# An antibody Fv against acyl carrier protein

The binder covers a largely helical, acidic face of acyl carrier protein from Pseudomonadota, where exposed leucine, valine and methionine side chains lie among aspartates and glutamates. Every statement about binding here comes from a prediction, and structures and outcomes alike are computed, not measured.

Target: MSSMEQQVIKMVAEQLSINESRVTPDAAFIEDLGADSLDKVELVMNLEQAFGIKVKDEDGEKVSTIQDVYDLIRSHMPPLAA

Starting Fv: VH: QVQLVQSGAEVKKPGSSVKVSCKASGGTIRNIAISWVRQAPGQGLEWMGWIDPSDGETNYAQKFQGRVIITADESSNTAYMELNSLKSEDTAVYYCAKLFLRKSSPGRILIWGLLHIWGQGTMVTVSS VL: DIVLTQTPLSLPVSLGDQASISCRSSQSPVDSDGKTYVHWYLQKPGQSPKLLIYKTSNRYSGVPDRFSGSGSGTDFTLKISRVEAEDLGVYFCSQLDPSLILTFGAGTKLELK

Modelled complex:
């Protein structure tokens, strides 16, 4: 598990006041983790700050699961040097 | 989820001060911008000010500048609003609410300003 | 400072009616995307205000789809397609200006005829 994924798990668990063990890649924010519509917005804002990225509203709206968050971050971060 | 629980109702005399507390649970106050809003009986909502506890920045409505002090205490996970030199027209319900506040770097474009979660309100009655 | 003008101030309805509430801003503060937004709250009798619609048109979780928000620039509208008894109360619009000052409209009371 990457350091980015570990950081995301901690951020989600803290924001939603849940155990980190519930933050699995297939867990859905609303259906499984009890998030409301603004919890997703707040999470995206916190991720932008933590990772130094900018996420379009439409891309943030597509996020449904924890795996979607990982994919979102990877797509907005510059690749490591080859 | 974050919940905001406020202190109980108060009865005050003109010229005194009141300090209303707003305790966060299910989250850390440091991560939560807090706005204070009041509502006089039968009237609308009146913004008083906000605090961003992450950096301690405050902004006060001009009407309350010099009379209101908004603070946050991480150790008690509680925000406070103190209103000094009370008058009868300060009789109102005082609300705290979680404010989505984003200051773009270098801080010129506003992203939000919505009040997501509200406390239950605190009635403050000022009478002689 | 921004001034938000809500009309009407009182809106008497029968259950099942459509309702429309206007919020007009004296300014048009833009977000990072170049657009202007308002937020809508409902305060039911004896309760704290509750978030209803954010960023002009987005329904908050648990808000029925009979509520819709629209608008741009200085003119914003909240619509209720079929008013139900639980919709009665006072509706407020709000906006944050570039000086980080939060402003509310005066409110629109939705009440039975």

Binder residues are marked HC (heavy chain) or LC (light chain), and unmarked residues belong to the target. Numbering is sequential along each chain, not by an antibody scheme. Each mutant is made from, and compared with, the best design so far, called the parent.

## CDR-H3 and the Leu38 patch

Assuming the binder acquires HC R102P, W112F, L114P and H116R, the complex is predicted to be about as stable as before. HC Arg116 turns a hydrogen bond with Asp36 into salt bridges with Asp36, Asp39 and Glu42, and HC Phe112 still meets Val41. The prolines, however, only graze Met45 and Leu38. Gains and losses may cancel in the shifted pose, and the parent stays.

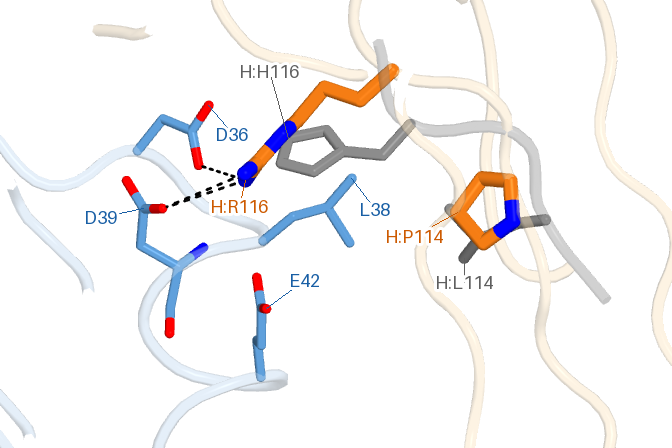
HC H116R and L114P near Asp36, Leu38, Asp39 and Glu42, with old side chains gray, new ones orange and target residues blue. Each close-up shows one of several predicted models, with close polar atoms joined by dashes; the text counts only contacts that most of the models share.

Judged against the parent, the mutant with HC L114I and LC Y54D, Y60A and S61R has a modelled hold neither firmer nor looser. Removing the tyrosines gives up their packing against Leu38. Perhaps in compensation, the pose moves, LC Arg61 hydrogen-bonds to the Gly34 backbone and HC Arg108 pairs with Asp57. These edits are not kept.

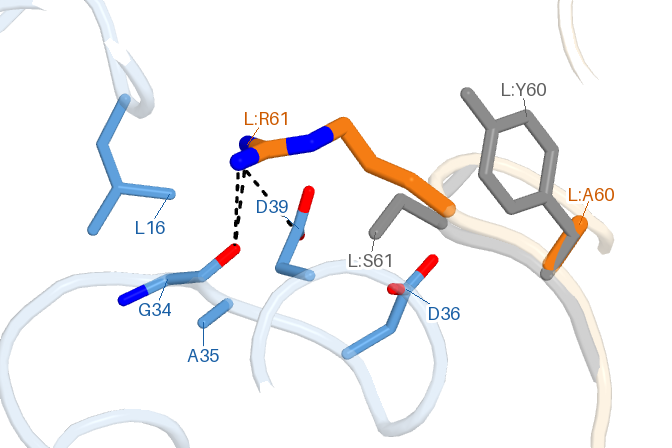
LC S61R and Y60A near Gly34, Asp36 and Asp39, with the old binder laid onto the new pose.

Predicted affinity following HC K98H, HC R102Y and LC Y60K turns out lower. The original side chains supply a salt bridge to Glu42 and packing against Met45, Asp36 and Leu38. The mutant cannot be placed reliably, so its contacts offer no explanation.

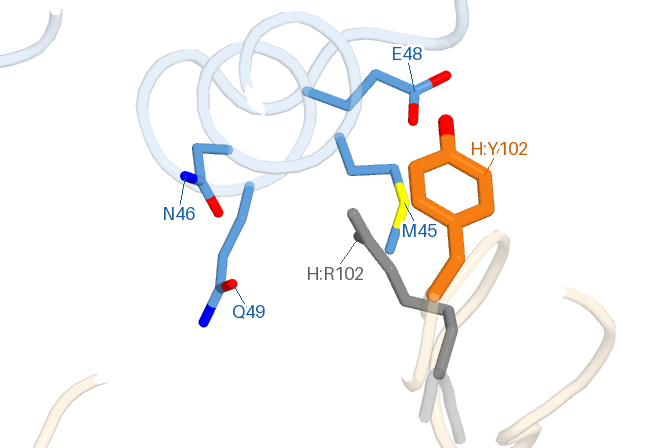
HC R102Y near Met45 and Glu48, with the mutant laid onto the parent's pose.

Following HC G27W, HC F100I and LC Y54W, the binder is expected to bind more tightly. HC Ile100 keeps Leu38, Glu42 and Met45 but releases Val41, which the larger ring of LC Trp54 now covers along with Leu38. HC Trp27 adds a hydrogen bond to the Gln15 backbone. The hydrophobic patch may be better shared this way, and this mutant becomes the parent.

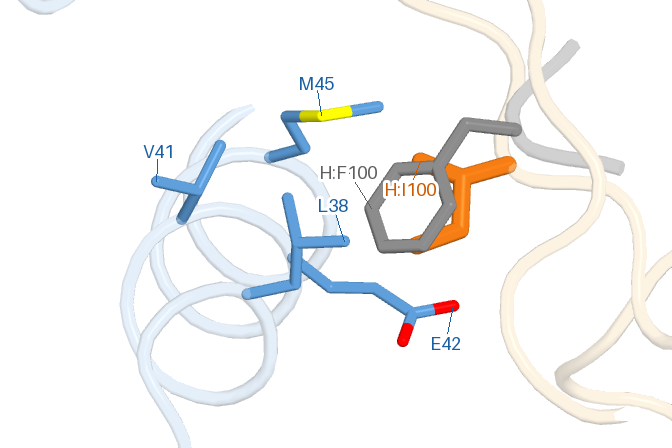
HC F100I beside Leu38, Val41, Glu42 and Met45.

## Around Asp57 and Ser37

HC R108N with LC S61E improves predicted binding. HC Arg108 sits near the like-charged Lys54, whereas neutral asparagine hydrogen-bonds to the backbone of Val55 and Asp57. HC Arg102 also gains a bond to the Val55 backbone. LC Glu61 preserves the hydrogen bonds to Ser37 and rests against Asp36 despite their shared charge. Relief of repulsion at Lys54 is plausible, but neither edit is isolated. Both carry forward.

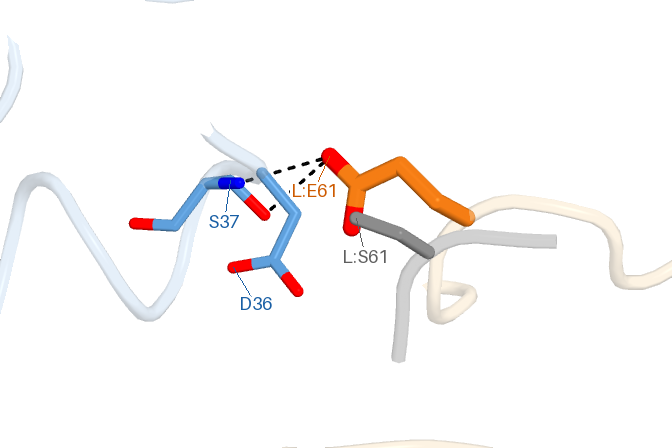
LC S61E beside Asp36 and Ser37.

With HC K98R, HC L99I and LC K55T, the modelled complex is far less stable. HC Arg98 reaches Asp39 as well as Glu42, but uncharged LC Thr55 forfeits the salt bridges to Asp57 and Glu61. The pose moves, and HC Arg102 leaves the Val55 backbone. The extra ion pair apparently cannot repay these losses.

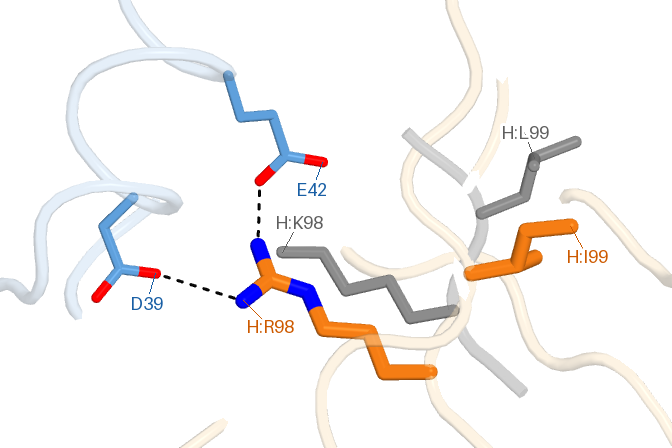
HC K98R and L99I near Asp39 and Glu42.

The HC G26Y, K98R and L99S mutant has a much looser predicted hold than the parent. HC Tyr26 lies against Ser17, and HC Arg98 retains Glu42. Yet the binder shifts, separating HC Arg102 from Val55 and Asp57, and HC Asn108 from Val55. This second setback involving HC 98 and 99 suggests that the base of CDR-H3 helps position the loop.

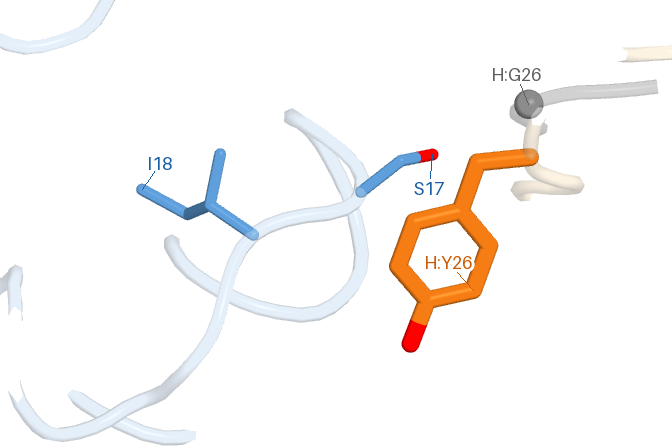
HC G26Y beside Ser17 and Ile18.

Computed affinity after HC I32L, LC Y60F and LC E61I is lower. LC Phe60 keeps its packing but lacks the hydroxyl that bonds to Asp36, and nonpolar LC Ile61 loses the hydrogen bonds to Ser37. HC Leu32 has no lasting contact. Lost polar contacts may account for the decline.

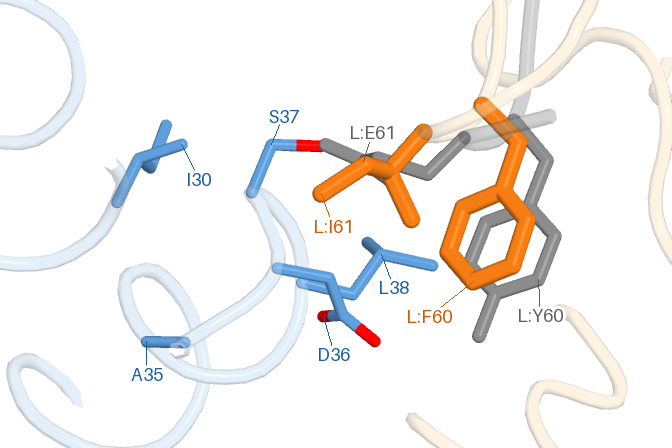
LC E61I and Y60F near Asp36, Ser37 and Leu38.

Given HC G26Q and T28Y with LC K55P and E61Q, the binder is predicted to bind far less tightly. LC Gln61 still bonds to Ser37, while HC Tyr28 exchanges Glu14 for Ser17. LC Pro55 abandons Asp57 and Glu61, and HC Arg102 and HC Asn108 release Val55. Once again, the loss accompanies disruption around Asp57.

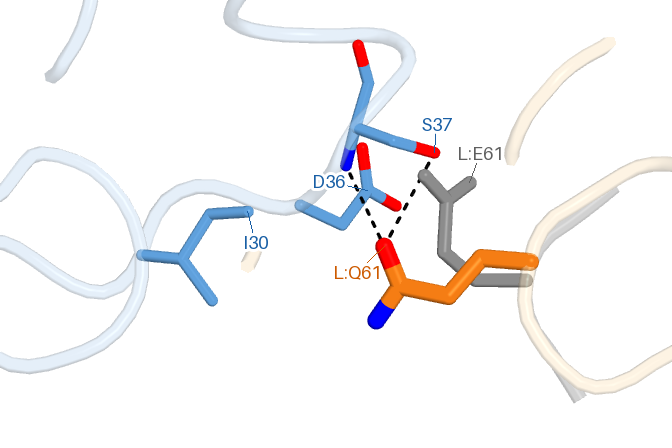
LC E61Q near Ile30, Asp36 and Ser37, with the old binder laid onto the new pose.

## CDR-H1 and the rim

Combining HC A33L, L101W and I109P with LC Y60F improves modelled binding. The contacts do not explain why: HC Trp101 only brushes Met45, the other HC edits make no lasting contact, and LC Phe60 packs as before without the bond to Asp36. That hydroxyl appears dispensable here, and the HC edits may act through loop shape. All four enter the parent.

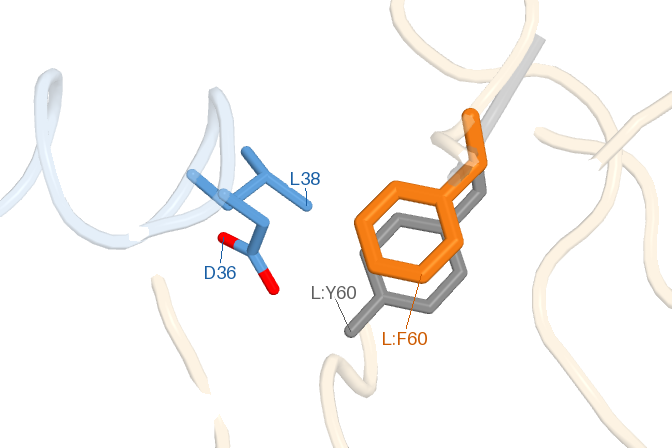
LC Y60F beside Asp36 and Leu38.

If the binder takes the reversions HC W27G, HC I100F and LC E61S, the complex is expected to be less stable. HC Phe100 regains Val41 and Met45, LC Ser61 bonds to Ser37 without a charge conflict, and HC Gly27 gives up only a glancing contact with Gln15. These contacts leave the decline unexplained, and the parent stands.

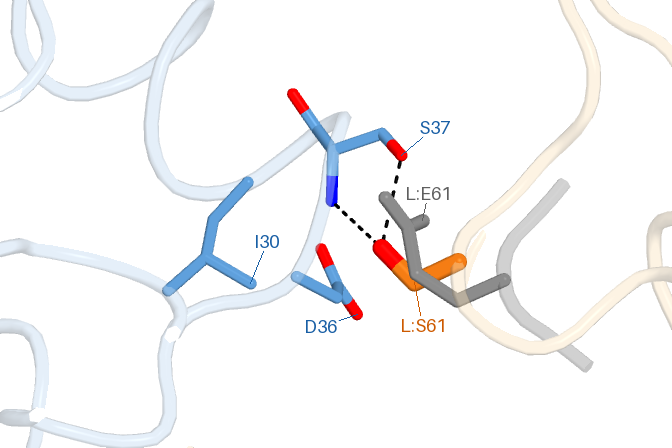
LC E61S near Ile30, Asp36 and Ser37.

Against the parent, the HC G26S, N31L, P106L and N108S mutant has a looser computed hold. HC Leu31 touches Glu14 but cannot hydrogen-bond as asparagine does, and the shorter HC Ser108 leaves Asp57. HC Arg102 loses Val55 and Asp57 too, which probably outweighs new bonds from CDR-H1.

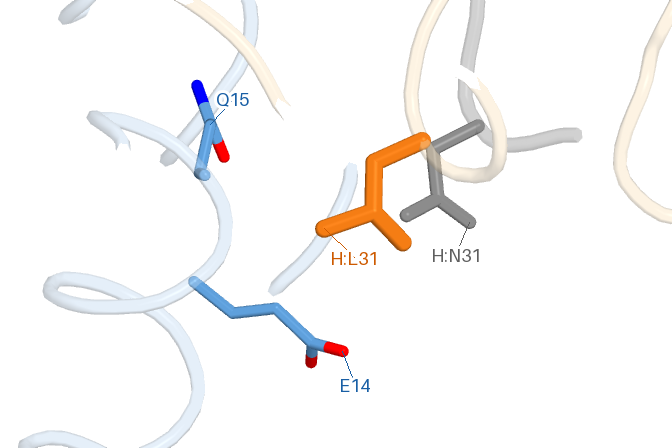
HC N31L beside Glu14 and Gln15.

Predicted affinity following HC L115F and LC N58E is essentially unchanged. Neither position engages the target before or after, so the added ring and charge have no evident partner. The parent is retained.

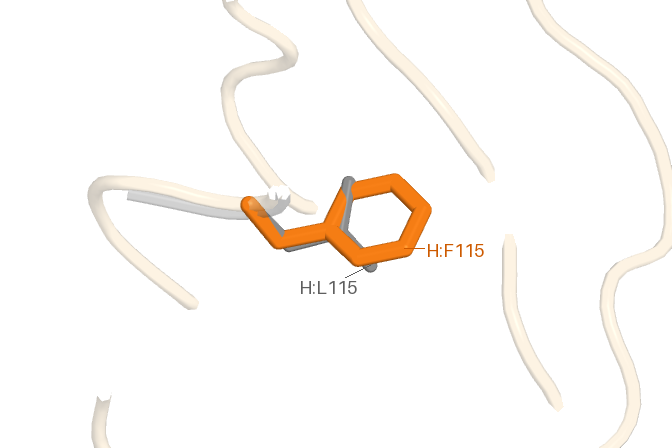
HC L115F, with no target residue close enough to draw.

## CDR-H3 and CDR-L2 along the acidic face

Following HC R102I, HC N108Q and LC E61D, the binder is expected to bind much less tightly. In the parent, HC Arg102 lies along Met45, forms salt bridges with Glu48 and Asp57, and bonds to the Val55 backbone. Isoleucine retains only a trace of the packing, and HC Gln108 loses Asp57 in the altered pose. LC Asp61 keeps Ser37, so the CDR-H3 edits are the likelier cause.

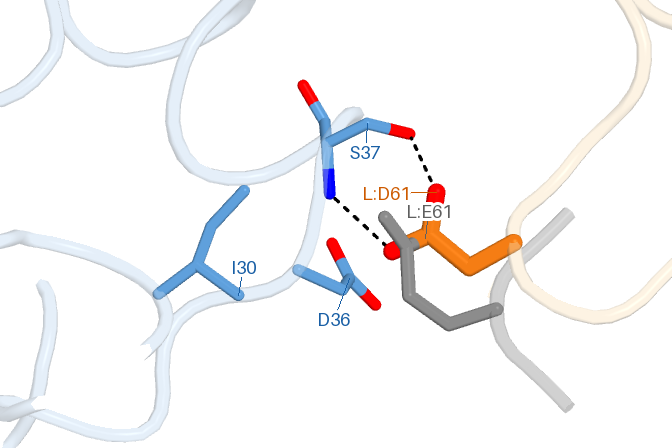
LC E61D near Ile30, Asp36 and Ser37.

HC N31G, I32Y and R102Q together with LC E61K greatly weaken predicted binding. HC Gln102 preserves Met45 packing but none of arginine's polar contacts, suggesting that packing alone is insufficient. The pose shifts, and bonds from HC 31 to Glu14 and from LC 61 to Ser37 also disappear, although HC Tyr32 gains one to Glu42.

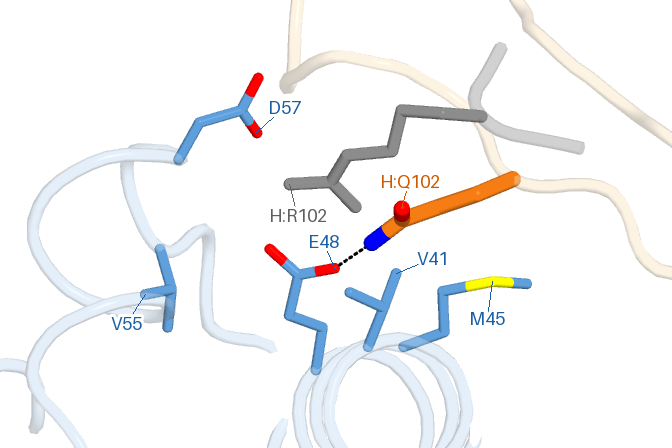
HC R102Q near Met45, Glu48, Val55 and Asp57.

Assuming HC G26S, HC L114N and LC K55Y, the modelled complex is less stable. Polar HC Asn114 largely withdraws from Leu38, while LC Tyr55 offers a hydrogen bond to Asp57 in place of salt bridges to Asp57 and Glu61. Either loss could matter, whereas HC Ser26 remains peripheral.

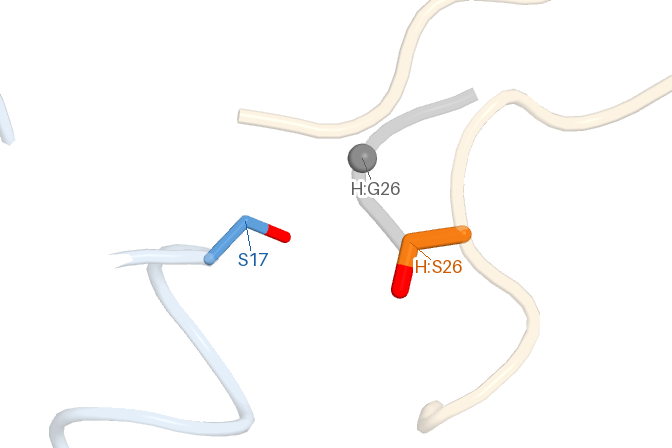
HC G26S beside Ser17.

The HC R102Y, P106A and H116P mutant has a far looser predicted hold than the parent. No trustworthy arrangement emerges, so the new contacts are unknown. The edits remove both the charge of HC Arg102 and the HC His116 ring that engages Asp36 and Leu38.

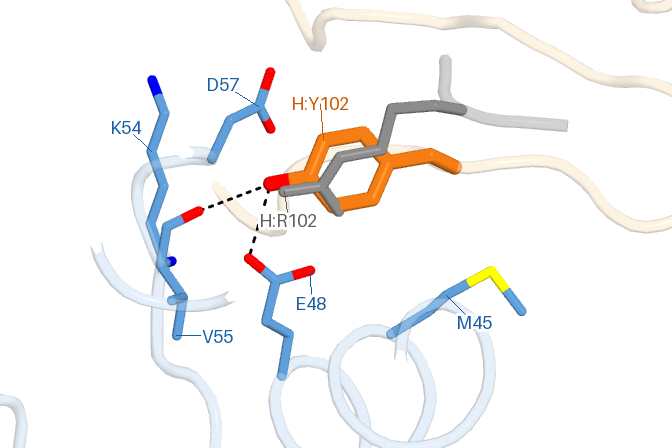
HC R102Y near Met45, Glu48, Val55 and Asp57.

Computed affinity following HC L115F and LC T36P is about the same. Old and new side chains alike make no persistent contact with the target, which fits the neutral result. The parent stays.

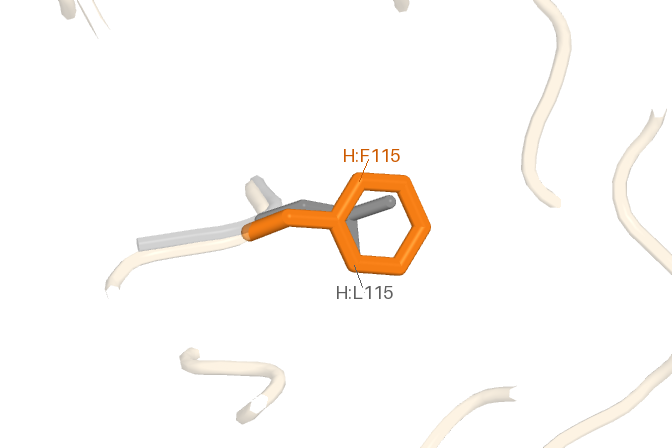
HC L115F, shown without target residues because none lies close enough.

## What this surface asks of a binder

The best design carries HC G27W, A33L, F100I, L101W, R108N and I109P with LC Y54W, Y60F and S61E. It is predicted to bind far better than the starting Fv, with a confidently modelled interface.

Final Fv: VH: QVQLVQSGAEVKKPGSSVKVSCKASGWTIRNILISWVRQAPGQGLEWMGWIDPSDGETNYAQKFQGRVIITADESSNTAYMELNSLKSEDTAVYYCAKLIWRKSSPGNPLIWGLLHIWGQGTMVTVSS VL: DIVLTQTPLSLPVSLGDQASISCRSSQSPVDSDGKTYVHWYLQKPGQSPKLLIWKTSNRFEGVPDRFSGSGSGTDFTLKISRVEAEDLGVYFCSQLDPSLILTFGAGTKLELK

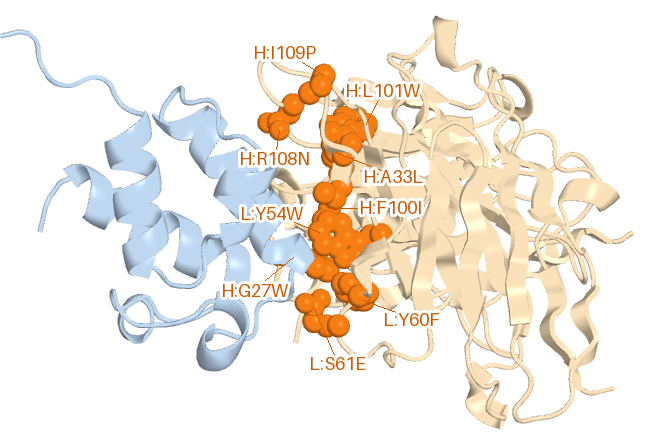
The final complex, with the target pale blue, the binder pale orange and side chains that differ from the start as orange spheres.

The predictions favor nonpolar cover over Leu38 and Val41, shared among HC Ile100, Trp112 and Leu114 and LC Trp54 and Phe60. Around it they favor well-placed positive charges: HC Lys98 for Glu42, LC Lys55 for Asp57 and Glu61, and HC Arg102 for Glu48 and Asp57. That arginine is replaceable in an early mutant, when it only contacts Met45, but every replacement after it acquires its polar contacts accompanies a large predicted loss.

At the edges, the favored design has hydrogen-bonding side chains at HC Asn31 for Glu14, HC His116 for Asp36 and LC Glu61 for Ser37, plus neutral HC Asn108 beside Asp57. An acidic target does not make every positive charge useful.

The predictions argue against removing the charge at LC 55 or HC 102, altering HC 98 and 99 together, or displacing CDR-H3 from Val55 and Asp57. Because every mutant combines edits, these preferences are inferences from recurring patterns.